Shaping a minibinder for a Polyangiaceae protein

The surface this binder covers is a patchwork of helices and loops, with a hydrophobic stretch beside a polar region rich in arginine and histidine. It belongs to a mycothiol-dependent maleylpyruvate isomerase metal-binding domain-containing protein from Polyangiaceae. An 81-residue minibinder meets it with two helices, several strands and their connecting loops. Every structure and binding outcome here comes from computation, not experiment.

Target sequence: MKTGEETMSSNPSPLGPQDVIDVRAVFPKVNARLLELLEGLAPGDWLRPTVHPTREVKDLVAHLLHGDVRRLSIHRDGFALPTPPIRGVADLTEFIQSDNREWMAGMRRVSPRILTELVRQFDGECLAFLEGLDPMGEAMFAVAWAGEERSRNWFDVAREYTEKWHHQQQLREATGRPSLYEQELFAPVLETFARGLPFAYREVTCAPGTKVSIVVTGAVDLSWTLRREVEGWSLWPSTDAGAAAVASIDADKVWRIWTKGMTPLEADQCLSVVGERALAEPALKFVAIMA

Starting binder: SDDEDFEELAQIIEEEDGYVQDIIAQLNRASSDDDDDDDDSEESFTFQGADGSYYRLILTISNGRPRLMLYRVDSEDDIDD

Here is the predicted structure of the unmutated complex.
């Protein structure tokens, strides 16, 4: 009989900033899968709706290009954009809408063939830039959904990987293509998201020492244990036999739950619990992506 | 009103994975140490997302530097304005 369980002794400390999720080896594979997808689209596929009400397939691809261009222009090249003072929500909203509107208006003039060529070039340049960053250096962008005011580069890069994976998954669903559920590509997404669980539990009150194990199964098999500390929660690899609750969710459901893609009723129906359900349910409230 | 602006921002967030945070980071990098000491502010807004969940969106501005937080809440009644 094969033993499929890993013990916490293989990683004797909680997961923290030193426990890098290094997506650099898999990032080029996700990029290559995107290019293969785009090169295989029929002309009509570019006009298909996506889960985003204002975006067809072409618009979502243009959005991916926009991210590459912003990362390279601002972070790599140090290009300063004029920005108005932001004094409240009205200023922020107008700035964001204007920026997005101008980009999309310009991209309407770009054919799918040229858009694919631009994506090929700038996905490559963006990845090369990200690969050159010191993983332990301070990131340009903190991972806010994990509760961090300052993040290390490895986490920002892992976050970027999750966004590339997630948008491509949306494109694949919009065009009827197979999902990116290969363990090598998919597991790092969920491992990165899971780093946000302690922050998602920040307002859950219970006795210090309380443990909640989170188990993801199906397309990938992953597990963690949240432990209530005197202040906050810590995240540990693997299940714990002493957990007050064991929450189980299928992999192909949990990424949707954590990215605003499932109703609360549907999410609750995906959750199986052994033990105290009230301690498991906060895992459904985690949101890994701002937008 | 601020509620209408927040509703518009909430719609953008529903459609713009990661993009809003990229813009926030860009704005924060443009700030300088000689920014004036204008008042800190915090505004919040609760909305129901397309997925049916309730979310709280919090905009904090400190020394001209915006910070935006989004998190899921249990219900409309859990909102502290």
């Amino acid at each position: 009989m094969k033993t499929g369980e890993e013990t916490m002794s293989s990683n004797p400390s909680p997961l923290g900033p030193q426990d890098v999720i290094d997506v650099r080896a898999v990032f080029p594979k996700v990029n290559a899968r995107l290019l293969e997808l785009l090169e295989g689209l029929a002309p009509g596929d570019w006009l298909r709706p996506t889960v985003h009400p204002t975006r067809e397939v072409k618009d979502l691809v243009a959005h991916l290009l926009h991210g590459d261009v912003r990362r390279l222009s601002i972070h790599r090249d140090g290009f300063a954009l004029p920005t108005p003072p932001i004094r409240g929500v009205a200023d922020l909203t107008e700035f964001i809408q204007s920026d997005n509107r101008e980009w999309m208006a310009g991209m309407r003039r770009v054919s799918p063939r040229i858009l694919t060529e631009l994506v090929r070039q700038f996905d490559g340049e963006c990845l090369a830039f990200l690969e050159g960053l010191d993983p332990m250096g301070e990131a340009m962008f903190a991972v806010a959904w994990a509760g961090e005011e300052r993040s290390r580069n490895w986490f920002d890069v892992a976050r970027e990987y999750t966004e590339k994976w997630h948008h491509q998954q949306q494109l694949r669903e919009a065009t009827g293509r197979p999902s990116l559920y290969e363990q090598e590509l998919f597991a790092p997404v969920l491992e990165t998201f899971a780093r946000g669980l302690p922050f998602a539990y920040r307002e859950v009150t219970c006795a210090p020492g309380t443990k909640v194990s989170i188990v993801v199964t199906g397309a990938v098999d992953l597990s963690w244990t949240l432990r209530r500390e005197v202040e906050g929660w810590s995240l540990w690899p693997s299940t714990d036999a002493g957990a007050a609750a064991v929450a189980s969710i299928d992999a192909d459901k949990v990424w949707r739950i954590w990215t605003k893609g499932m109703t609360p009723l549907e999410a609750d129906q995906c959750l199986s619990v052994v033990g105290e359900r009230a301690l498991a349910e906060p895992a459904l409230k985690f949101v890994a992506i701002m937008a | 009103s601020d509620d209408e602006d927040f509703e518009e921002l909430a719609q953008i967030i529903e459609e713009e994975d990661g993009y809003v945070q990229d813009i926030i980071a860009q704005l924060n990098r443009a700030s300088s140490d000689d920014d004036d000491d204008d008042d800190d502010s915090e505004e919040s807004f609760t909305f129901q997302g397309a997925d049916g969940s309730y979310y709280r969106l919090i905009l904090t501005i400190s020394n001209g530097r915006p910070r935006l937080m989004l998190y899921r809440v249990d219900s409309e009644d859990d909102i502290d304005d």

Each design applies its swaps to the best design so far. Does replacing the arginine on the binder's third strand with tryptophan, R72W, make a stronger binder than the start, or a weaker one?

Prediction: A weaker one. The arginine hydrogen-bonds to the target backbone at I257, L284, K285 and F286. Tryptophan only rests against target P264 and K285, suggesting that a bulky ring suits this polar spot poorly. The starting design stays.

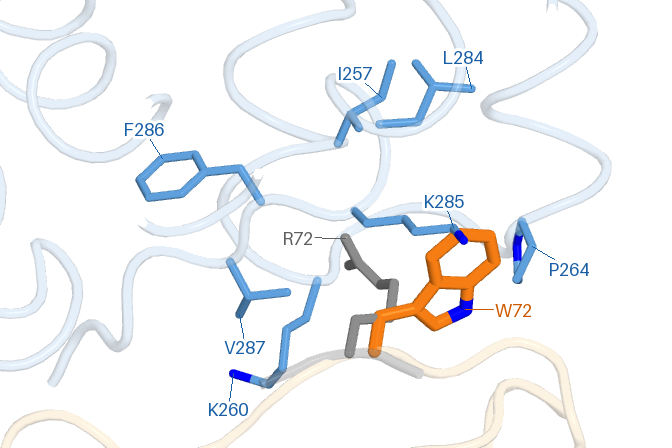
R72W near target I257 and L284 to V287, with the old side chain gray, the new one orange and target residues blue. Dashes in these pictures mark polar contacts in a single prediction; only those that persist from model to model count as bonds in the text.

Suppose a binder loop takes G64I. Is binding expected to drop?

Prediction: Yes, it drops, so glycine stays. Both residues only graze target I86, so the direct contacts explain little. The loop may need glycine's flexibility.

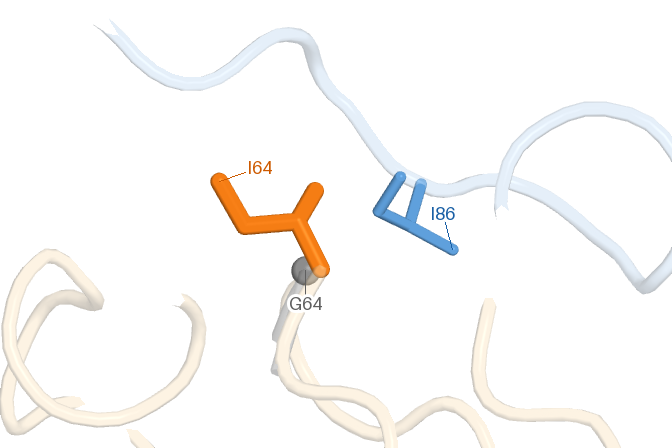
G64I beside target I86.

Does P66I, on the third strand, favor binding or disfavor it?

Prediction: It favors binding, and the swap is kept. Proline and isoleucine both lie against target I86. With the partner unchanged, the reason is uncertain, though the branched side chain may fit this hydrophobic neighbor more snugly.

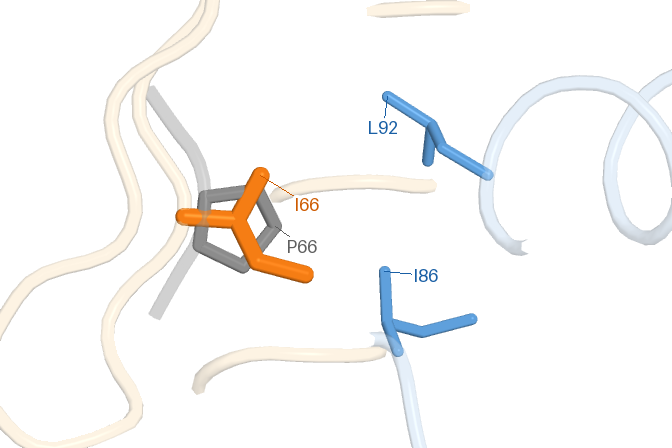
P66I with target I86 and L92.

With D17L in the loop between the helices and R72Q on the third strand, is the binder stronger or weaker than the best design so far?

Prediction: Neither; it binds about equally. Leucine largely gives up the aspartate's contact with target I289 and M290. Glutamine trades the arginine's backbone hydrogen bonds for bonding to target K260. Gains and losses may cancel, and the pair is set aside.

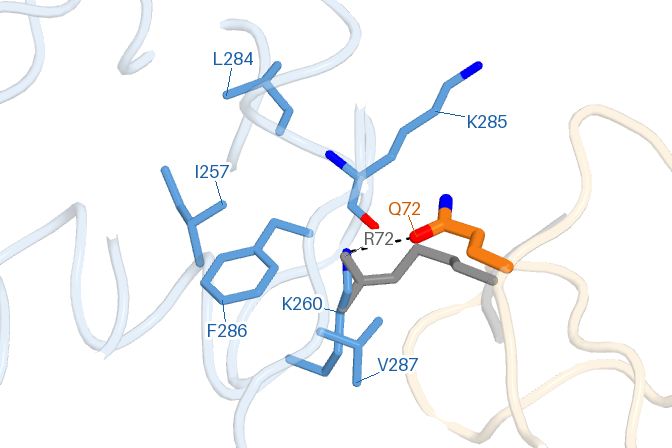
R72Q among target K260 and L284 to V287.

Assume R72Q comes with E16D in the loop between the helices and R29Y on the second helix. Is binding expected to fall?

Prediction: No, it rises, and all three swaps carry forward. The shorter D16 keeps the salt bridge to target R55 and hydrogen-bonds to target H63 instead of N100. Y29 retains contact with target M140 and adds I74 and G78. Q72 simply leans on target K285, so the arginine's backbone bonds appear dispensable here. No single swap can claim the gain.

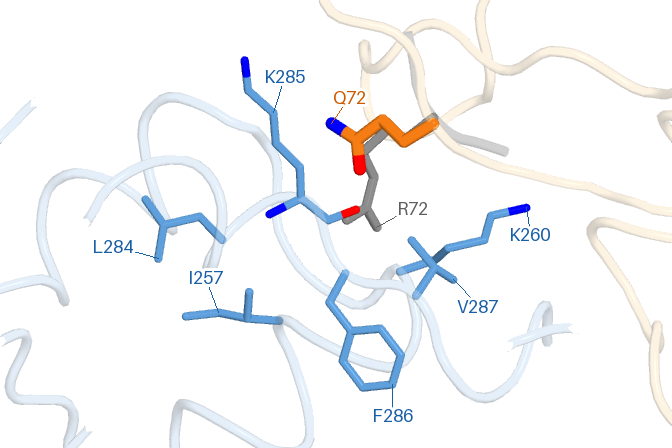
R72Q with target K285 and its neighbors.

Does L9Y, on the first helix, help binding or hinder it?

Prediction: It hinders binding, so leucine stays. Leucine only skims the target, whereas tyrosine reaches target A90 and T93. However, binder D2 and D5 lose their packing against target V89, and D5 against A90 too. The larger ring may nudge the helix out of place.

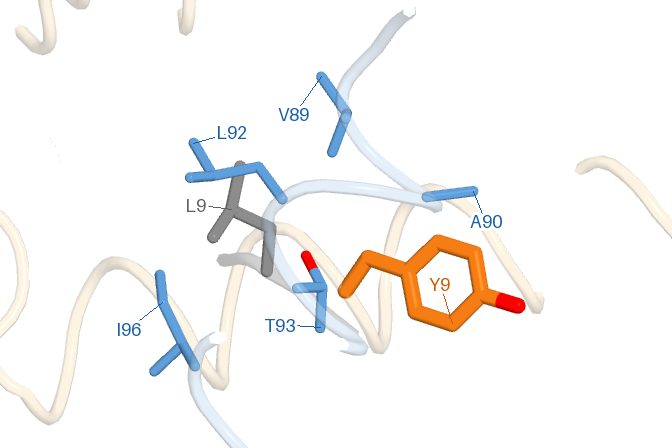
L9Y facing target V89, A90 and T93.

Which describes the design with V20M, D22E and A30E, all on the second helix: stronger than the best so far, or weaker?

Prediction: Weaker, and none is kept. M20 adds contact with target M290, and E30 reaches target A80 and L81. E22 preserves the salt bridge to target R70 but comes near the negatively charged target E160, while binder Y19 loses its hydrogen bond to the backbone of target I96. Either could hurt, but the swaps' effects cannot be separated.

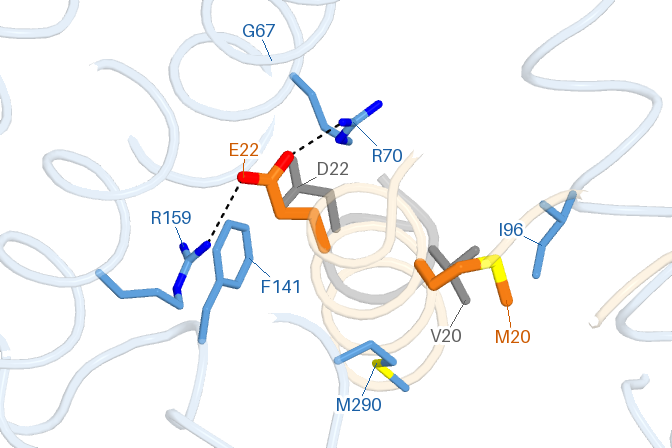
D22E and V20M with target R70, I96, F141 and M290.

Suppose the helices take E14S and L27F, and the second strand Y55F. Should we expect binding to drop?

Prediction: Yes, it drops, and the design is set aside. Both phenylalanines keep their predecessors' partners: target T83, I86 and F95 for F27, and target K260 for F55. Serine cannot replace the glutamate's salt bridge to K260, a plausible cost that is not tested alone.

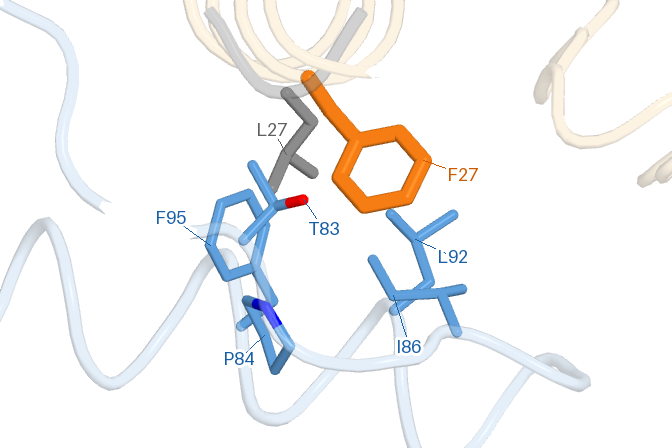
L27F beside target T83, I86 and F95.

Do E8K on the first helix and D51N in a loop together favor binding or disfavor it?

Prediction: They favor it, and both carry forward. The original acids hardly meet the target. K8 now rests on target T93, while N51 hydrogen-bonds to the backbone of target K260 and M262. Unlike aspartate, asparagine can donate hydrogen bonds, which may suit this loop, although either swap could drive the gain.

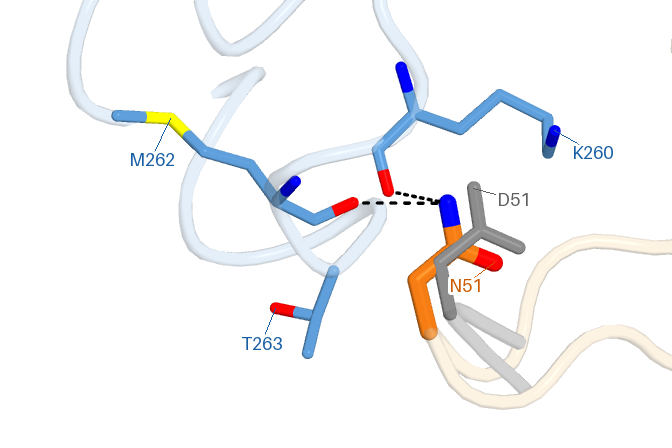
D51N with target K260, M262 and T263.

Is the binder with F6M on its first helix stronger or weaker than the best design so far?

Prediction: Weaker, so phenylalanine stays. Both side chains touch target V89, but binder D2 loses that contact as binder L9 gains it. The rigid ring may seat the helix better than flexible methionine does.

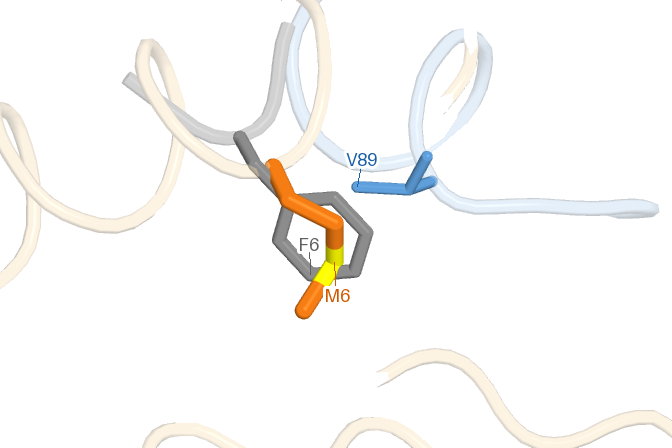
F6M against target V89.

If I12Q on the first helix joins S53Y on the second strand, is binding expected to decline?

Prediction: No, it stays about level, and neither is adopted. Glutamine covers target I96 and Q97, as isoleucine does. Tyrosine reaches beyond serine to lie against target T263 and P264, but binder N51 loses its hold on target M262, perhaps offsetting that.

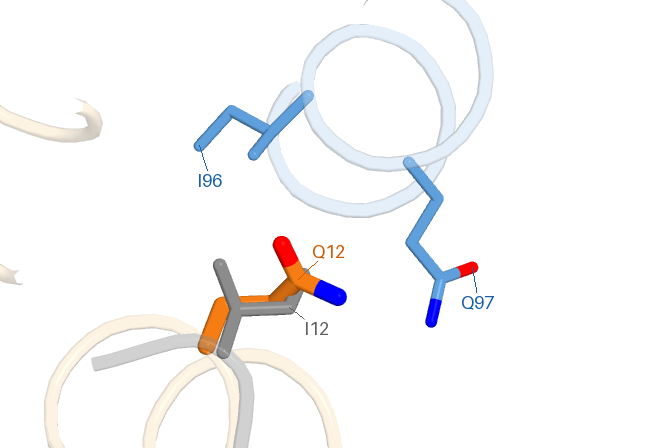
I12Q beside target I96 and Q97.

Do D5E and I13R on the first helix, plus R67V on the third strand, help binding or hurt it?

Prediction: They hurt it and are dropped. E5 repeats the aspartate's contacts with target V89, A90 and T93, and binder position 13 remains marginal. Valine loses the arginine's salt bridge to target E149, making it a likely suspect, though not an isolated one.

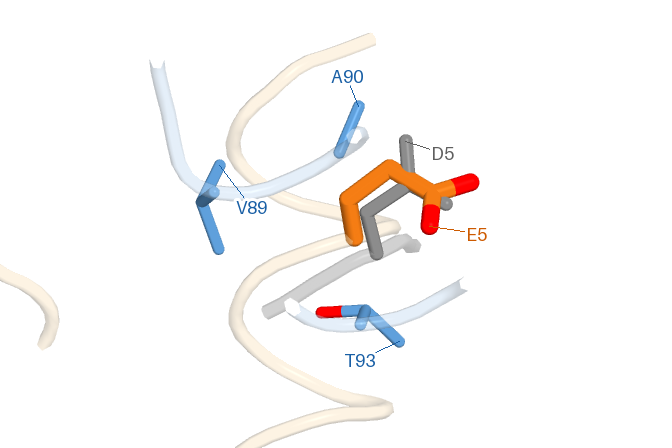
D5E with target V89, A90 and T93.

Does A25G, on the second helix, give a stronger binder or a weaker one?

Prediction: Neither; binding is about equivalent, and alanine stays. Removing its methyl group leaves only a glancing contact with target F141, suggesting that this bit of packing contributes little.

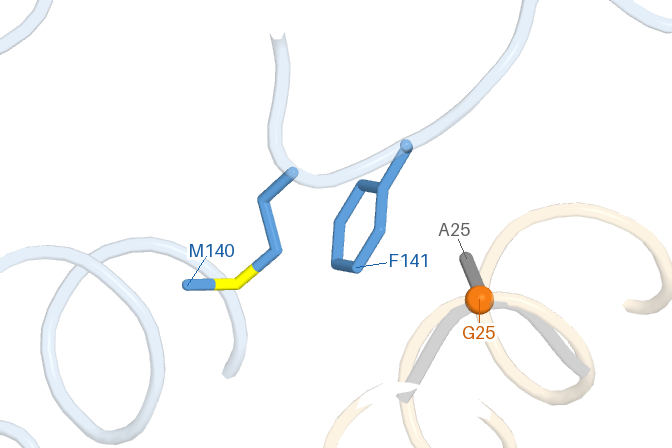
A25G near target M140 and F141.

Assume D16Q in the loop accompanies D22W and L27W on the second helix. Is binding expected to drop?

Prediction: Yes, it drops, and none is kept. Q16 gives up the salt bridge to target R55, and W22 those to target R70 and R159. W22 does lie against target R70 and R71, and W27 adds a hydrogen bond to the backbone of target P84. These additions apparently cannot repay the lost charge pairing, though bulk may also be a problem.

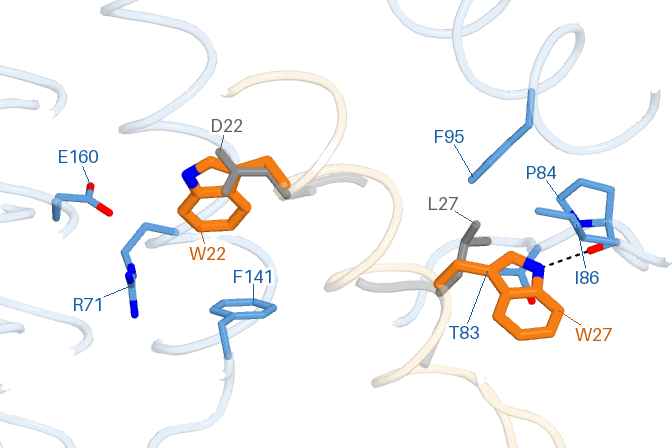
D22W and L27W among target R71, P84, I86, F95 and F141.

The best design overall is the one completed by E8K and D51N, which also carries E16D, R29Y, P66I and R72Q. It is predicted to bind far better than the start, and its interface is modeled with confidence.

Final binder: SDDEDFEKLAQIIEEDDGYVQDIIAQLNYASSDDDDDDDDSEESFTFQGANGSYYRLILTISNGRIRLMLYQVDSEDDIDD

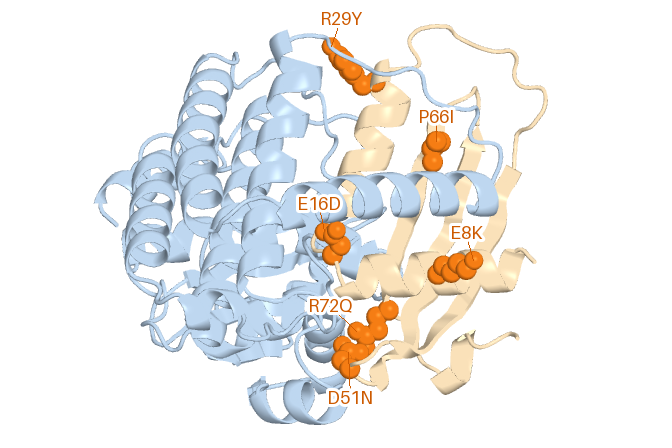
The final complex, with the target pale blue, the binder pale orange and side chains that differ from the start as orange spheres.

What does this target want? The predictions favor nonpolar cover for its stretch from I86 to I96, supplied by binder F6, V20, I23, I24, L27, L59, I61 and I66. Binder Y19 combines ring packing with hydrogen bonds to target D99 and N100. The favored design also pairs charges: binder D16 with target R55, D22 with target R70 and R159, E14 with target K260, and R67 with target E149. It places the aromatic Y29 by target I74 and M140, and the amide of N51 by the target backbone. Evidence for these charged and polar choices comes from grouped swaps.

The predictions argue against removing those salt bridges, adding bulk at binder positions 9 and 64, putting tryptophan at 72, or trading the ring at 6 for methionine. A side chain that touches more of the target does not necessarily improve predicted binding, especially when its neighbors lose their own contacts.